# Minibinder variants against RNA polymerase subunit omega

Target, DNA-directed RNA polymerase subunit omega (Terrabacteria group): MIDPSIDYLAEKVGSKYGLVIMAAKRARQLVDHAPALVESKSNKPVSIAMEEIAQGLVTAEPKSNTKK

Starting minibinder, 94 residues: SQEAAEDLLEESIDFIADNADEMGRVFSPEIKADVGEIGVNLYKLVMEPDPHILEDIAKTRTLIKQLRKKVKSKVGHELVGHMMKLIDQIEADQ

The site is mostly helical. It combines nonpolar target residues, including Ile6, Ile21, Ala24, Val46 and Met50, with aromatic Tyr17 and positively charged Lys16, Arg28 and Lys44. The binder meets it with helices 1 and 2.

All structures and binding effects here, however plausible, are computed and have not been measured. Each variant is built on and compared with the parent sequence, the best design up to that point.

## Asp14Leu

The binder bearing Asp14Leu, in helix 1, is predicted to outperform the parent sequence. Aspartate forms a salt bridge and a backbone hydrogen bond with target Arg28. Leucine instead rests against target Arg28 and Val31, and binder Ile16 picks up target Val20. Covering the valine and the arginine's hydrocarbon stem is apparently worth more than the charge pair. The swap is kept.

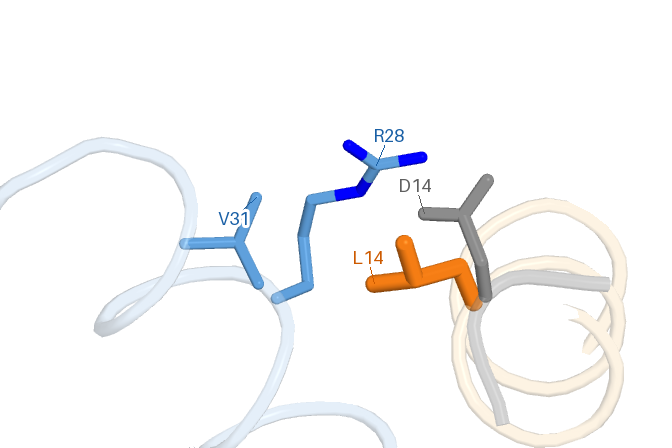
Asp14Leu beside target Arg28 and Val31, with the old side chain gray, the new one orange and target residues blue. Dashes in these pictures mark polar contacts in a single prediction; the discussion ignores those that don't recur across predictions.

## Tyr43Leu

For Tyr43Leu, in helix 2, the predicted outcome is a gain of affinity. Tyrosine spans target Ile6, Val46 and Met50, whereas leucine keeps only Met50. Binder Lys44 and Met47, however, now reach target Asp7 and Ser47, respectively. The salt bridge to target Lys44 passes from binder Glu6 to binder Asp7, and binder Val40 leaves target Ile6. The smaller side chain may let its neighbors settle closer. This swap is carried forward.

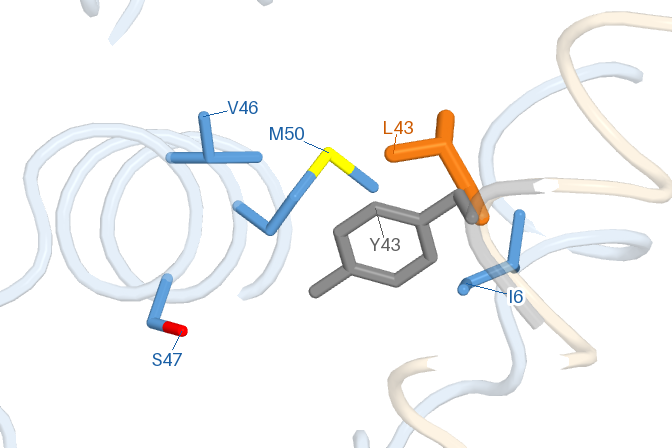
Tyr43Leu with target Ile6, Val46, Ser47 and Met50.

## Gly24Tyr

Modeling suggests that the binder retains its affinity upon Gly24Tyr. Glycine at this helix 1 position only grazes target Tyr17, and the much larger tyrosine does no more, so the added ring seems to find nothing useful to cover. The parent sequence stands.

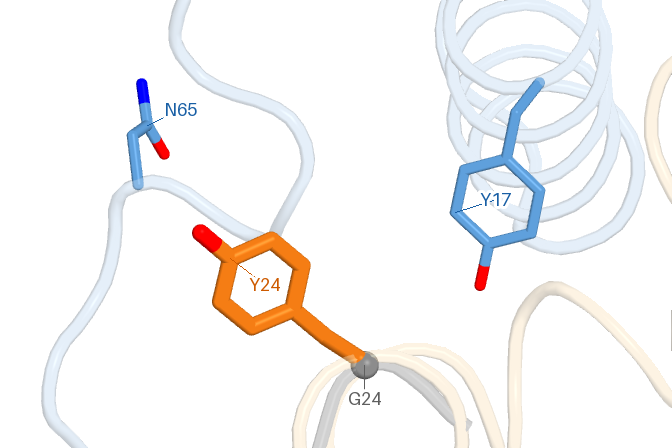
Gly24Tyr with target Tyr17 and Asn65.

## Leu14Tyr and Glu48Leu

The variant bearing Leu14Tyr and Glu48Leu is predicted to fall far short of the parent sequence. Binder Tyr14 keeps target Val31 but gives up Arg28. In the binder loop, Leu48 still lies against target Ile6 but cannot make glutamate's hydrogen bond to its backbone. Binder Leu9, Glu10 and Lys44 also lose target Val46, Pro45 and Asp7, respectively, though binder Val40 regains target Ile6. Either swap or both could be responsible, and neither is kept.

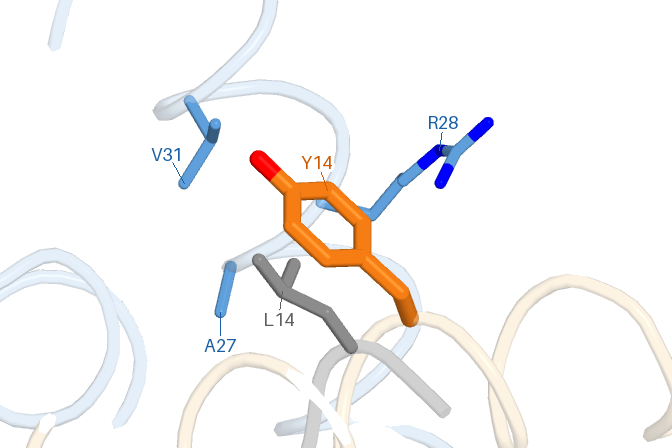
Leu14Tyr with target Ala27, Arg28 and Val31.

## Phe27Lys

For the loop swap Phe27Lys, the prediction is essentially no change in affinity. Phenylalanine only brushes target Tyr17, and lysine has no lasting partner. Binder Ala20 comes away from target Ile21 and binder Met23 from target Tyr17, which suggests that these contacts can be spared. Phe27 stays.

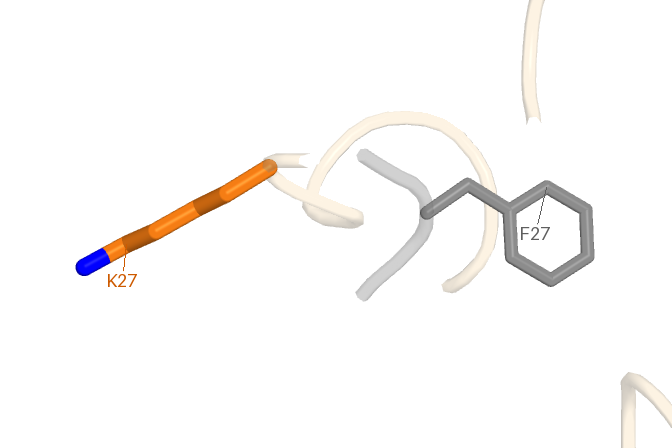
Phe27Lys with the old binder laid onto the new pose and no target residue close enough to draw.

## Gly36Asp

Upon Gly36Asp, in helix 2, the binder suffers a large loss of modeled affinity. Glycine sits at the edge of contact with target Lys16, Tyr17 and Val20. Aspartate only skims target Ser15, Gly18 and Val20, while binder Met23 and Lys32 lose target Tyr17 and binder Ala20 loses target Ile21. A likely reading is that the helix passes too close to the target to admit an unpaired carboxylate. The swap is dropped.

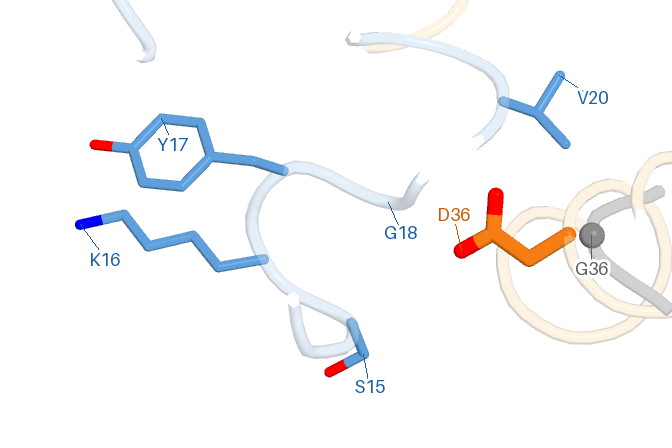
Gly36Asp with target Ser15, Lys16, Tyr17, Gly18 and Val20.

## Leu43Gln

The binder bearing Leu43Gln is predicted to underperform the parent sequence by a wide margin. Leucine sits against target Met50, whereas glutamine makes only glancing contact with target Ile6, Ala23, Val46 and Met50. Binder Pro49 loses target Met1, and binder Val40 gains target Ile6. The two side chains are similar in size, so the cost probably comes from placing a polar amide in nonpolar surroundings. Leu43 stays.

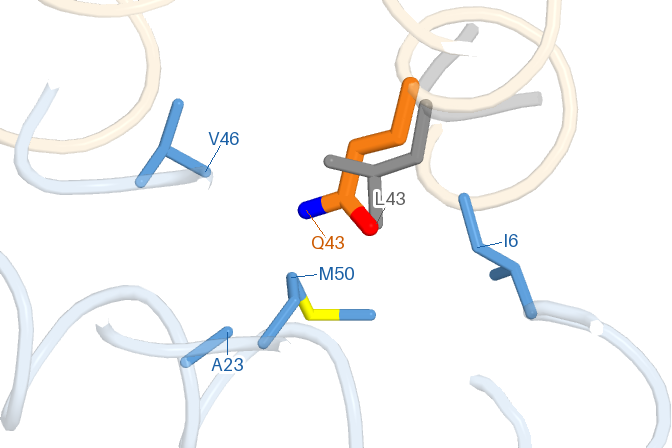
Leu43Gln with target Ile6, Ala23, Val46 and Met50.

## Gly36Phe

For Gly36Phe, the predicted outcome is a large loss of affinity. Where glycine hardly reaches the target, the ring presses against target Lys16, Tyr17, Val20 and Ile21. Binder Met47 also gains target Val46, but binder Met23 and Val35 lose target Tyr17, and binder Ala20 loses target Ile21. The ring may act as a wedge. Since charged and nonpolar replacements both fare badly, lack of room is the simplest explanation. Gly36 stays.

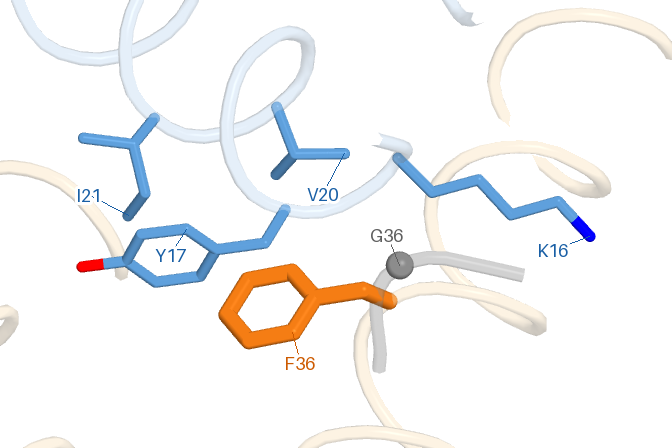
Gly36Phe with target Lys16, Tyr17, Val20 and Ile21.

## Lys32Tyr

Modeling suggests that affinity holds steady with Lys32Tyr, in helix 2. Both side chains lean on target Tyr17, although binder Ala20 loses target Ile21 in the variant. An aromatic ring seems to serve about as well as lysine's hydrocarbon chain, implying that the charge matters little. The swap is not adopted.

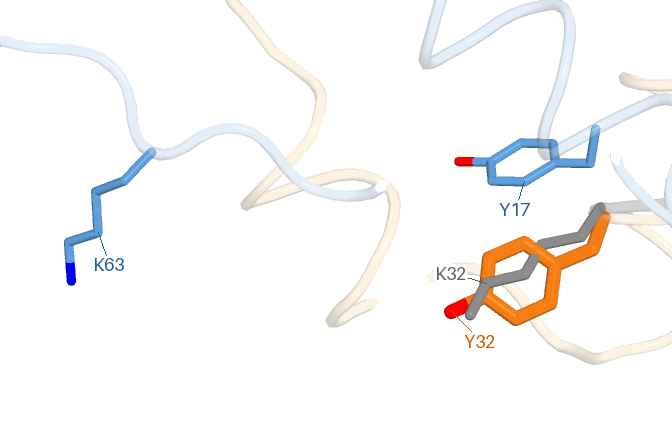
Lys32Tyr with target Tyr17 and Lys63.

## Pro49Tyr

The binder bearing the loop swap Pro49Tyr is expected to perform like the parent sequence. Proline rests on target Met1, which tyrosine scarcely reaches. This contact, at the very end of the target chain, probably contributes little. Pro49 stays.

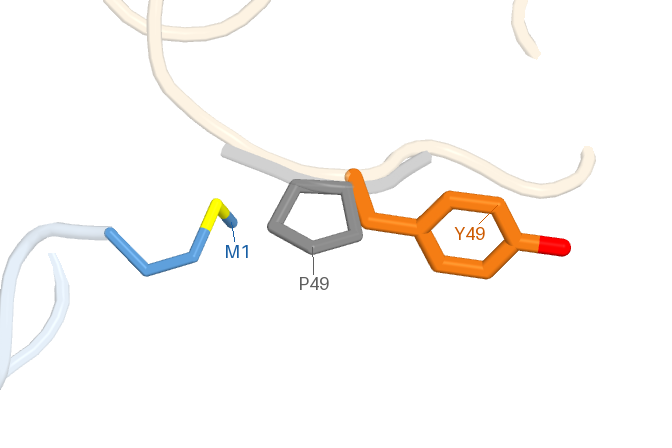
Pro49Tyr with target Met1.

## Glu10Tyr

For Glu10Tyr, in helix 1, the computed outcome is a loss of affinity. Tyrosine keeps glutamate's contact with target Pro45 and adds target Val31, but binder Leu14 loses that same valine. Binder Leu9 also leaves target Val46, and the salt bridge from binder Asp7 to target Lys44 breaks. The ring appears to gain its contact at its neighbors' expense. The swap is dropped.

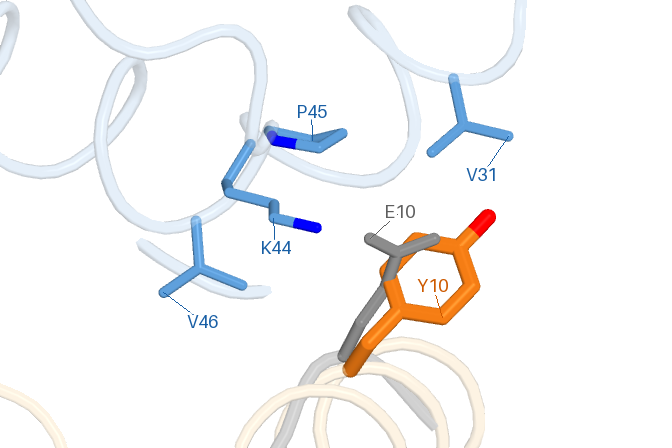
Glu10Tyr with target Val31, Lys44, Pro45 and Val46.

## Ile16Val

Upon Ile16Val, in helix 1, the binder retains its modeled affinity. Isoleucine touches target Val20 and Ala24, while valine, one carbon smaller, reaches only Ala24. Binder Leu43 also loses target Met50. The contacts do not explain why this thinner packing is tolerated. The parent sequence is unchanged.

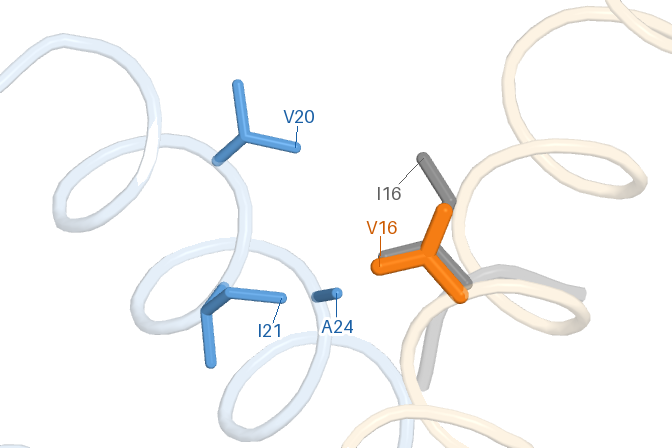
Ile16Val with target Val20, Ile21 and Ala24.

## Glu10Asp and Ile13Met

The variant bearing Glu10Asp and Ile13Met, both in helix 1, is predicted to outperform the parent sequence. Like glutamate, the shorter Asp10 touches target Pro45, but it also meets target Val46 and hydrogen bonds to its backbone. Met13 keeps isoleucine's contacts with target Ala24 and Val46 and extends to target Val20 and Ala23, plausibly because a long, flexible chain can follow the shallow surface over the alanines. Binder Glu3 gains target Lys44 as well. Neither swap is tested alone, so the credit belongs to the pair, and both are carried forward.

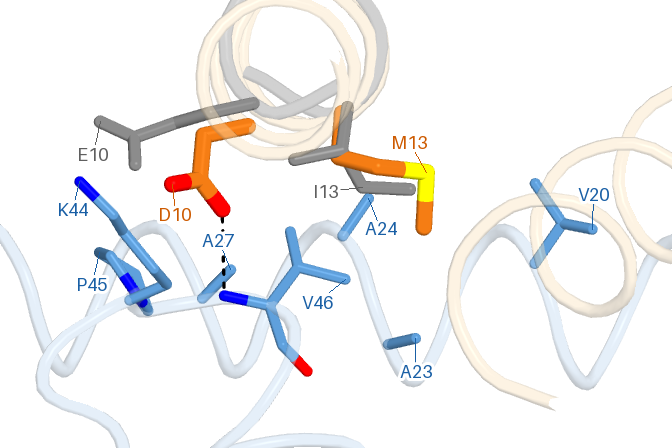
Ile13Met and Glu10Asp with target Val20, Ala23, Ala24, Pro45 and Val46.

## Asp18Glu

For Asp18Glu, in helix 1, the prediction is no appreciable change in affinity. Aspartate forms a salt bridge with target Arg28, whereas the longer glutamate only grazes it. That charge pair therefore seems to add little, as is common for salt bridges that compete with water. Asp18 stays.

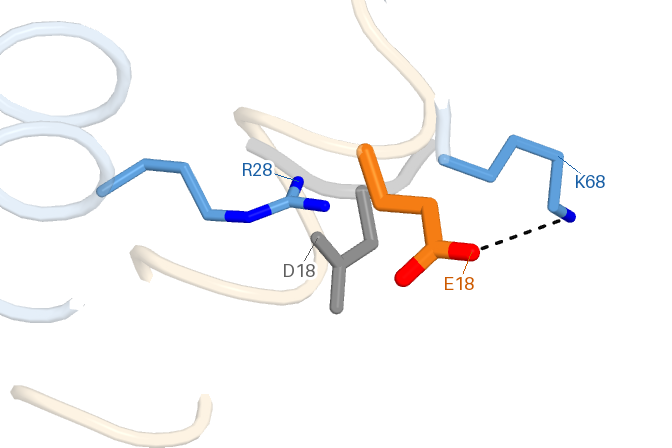
Asp18Glu with target Arg28 and Lys68.

## Ala17Glu and Pro49Phe

Modeling suggests that affinity is about the same with Ala17Glu and Pro49Phe together. In helix 1, Glu17 keeps alanine's contacts with target Ala24 and Arg28, adds target Lys25 and forms a salt bridge with the arginine. Binder Phe49 has only a faint version of proline's contact with target Met1, and binder Ala20 loses target Ile21. The effects may cancel or may each be small. Neither swap is kept.

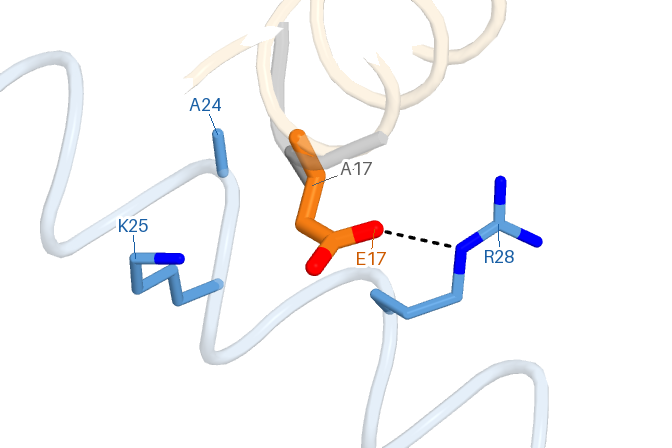
Ala17Glu with target Ala24, Lys25 and Arg28.

## Ala17Ile

The binder bearing Ala17Ile is predicted to perform like the parent sequence. Isoleucine covers target Ala24 and Arg28, as alanine does, and reaches target Lys25, while binder Ala20 again loses target Ile21. There seems to be room for a larger side chain here, but no net reward. Ala17 stays.

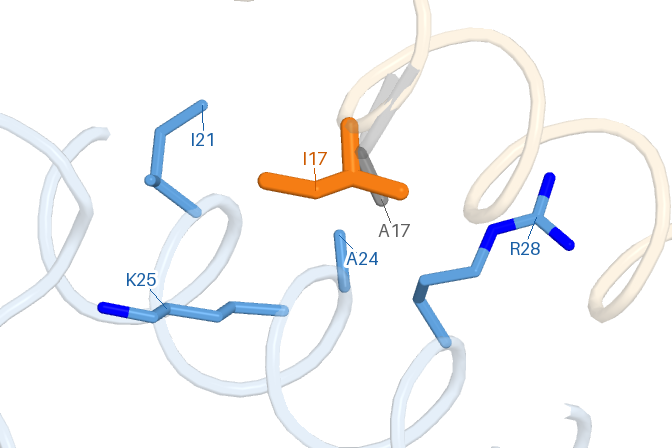
Ala17Ile with target Ile21, Ala24, Lys25 and Arg28.

## Glu37Gln

For Glu37Gln, in helix 2, the predicted affinity is about unchanged. Glutamate lies at the fringe of target Lys16, whereas glutamine rests against it and makes a hydrogen bond. The new bond may simply offset the lost attraction between opposite charges. The swap is not adopted.

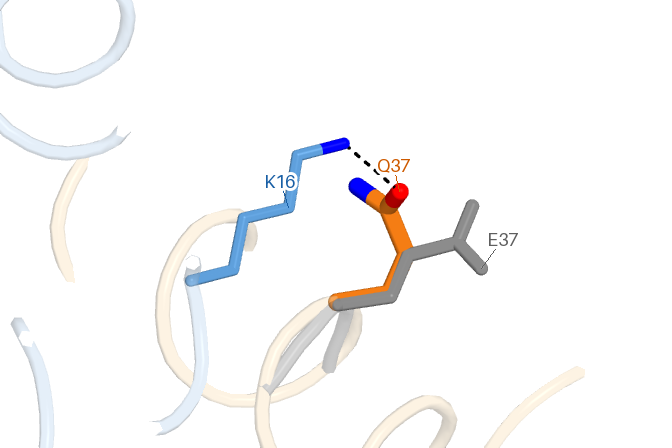
Glu37Gln with target Lys16.

## Asp14Leu, Tyr43Leu, Glu10Asp and Ile13Met combined

The best design overall carries these four swaps. It is predicted to bind far better than the starting design, and its interface is modeled with confidence.

Final sequence: SQEAAEDLLDESMLFIADNADEMGRVFSPEIKADVGEIGVNLLKLVMEPDPHILEDIAKTRTLIKQLRKKVKSKVGHELVGHMMKLIDQIEADQ

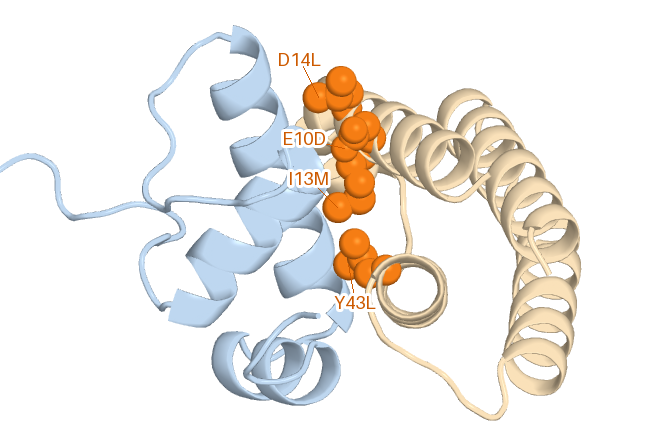
The whole final complex, with the target pale blue, the binder pale orange and the side chains that differ from the start as orange spheres.

## What this target wants from a binder

The predictions favor flexible or medium-sized nonpolar side chains on the target's hydrophobic surface: binder Met13 across target Val20, Ala23, Ala24 and Val46, binder Leu14 on target Arg28 and Val31, and binder Leu43 on target Met50. They also favor glycine at binder position 36, where helix 2 passes target Lys16, Tyr17 and Val20.

Around this core, the favored design hydrogen bonds to the target backbone through acidic side chains, binder Asp10 to target Val46 and binder Glu48 to target Ile6. Support for these two, as for Met13, comes only from paired swaps.

The predictions argue against charge or bulk at binder position 36, a polar amide or tyrosine at 43, tyrosine at 10, and Leu14Tyr combined with Glu48Leu. The swaps tried at binder positions 16, 17, 18, 24, 27, 32, 37 and 49 make little difference. Extra contacts at a single residue are a poor guide to predicted affinity, so each swap is best judged together with what its neighbors gain or lose.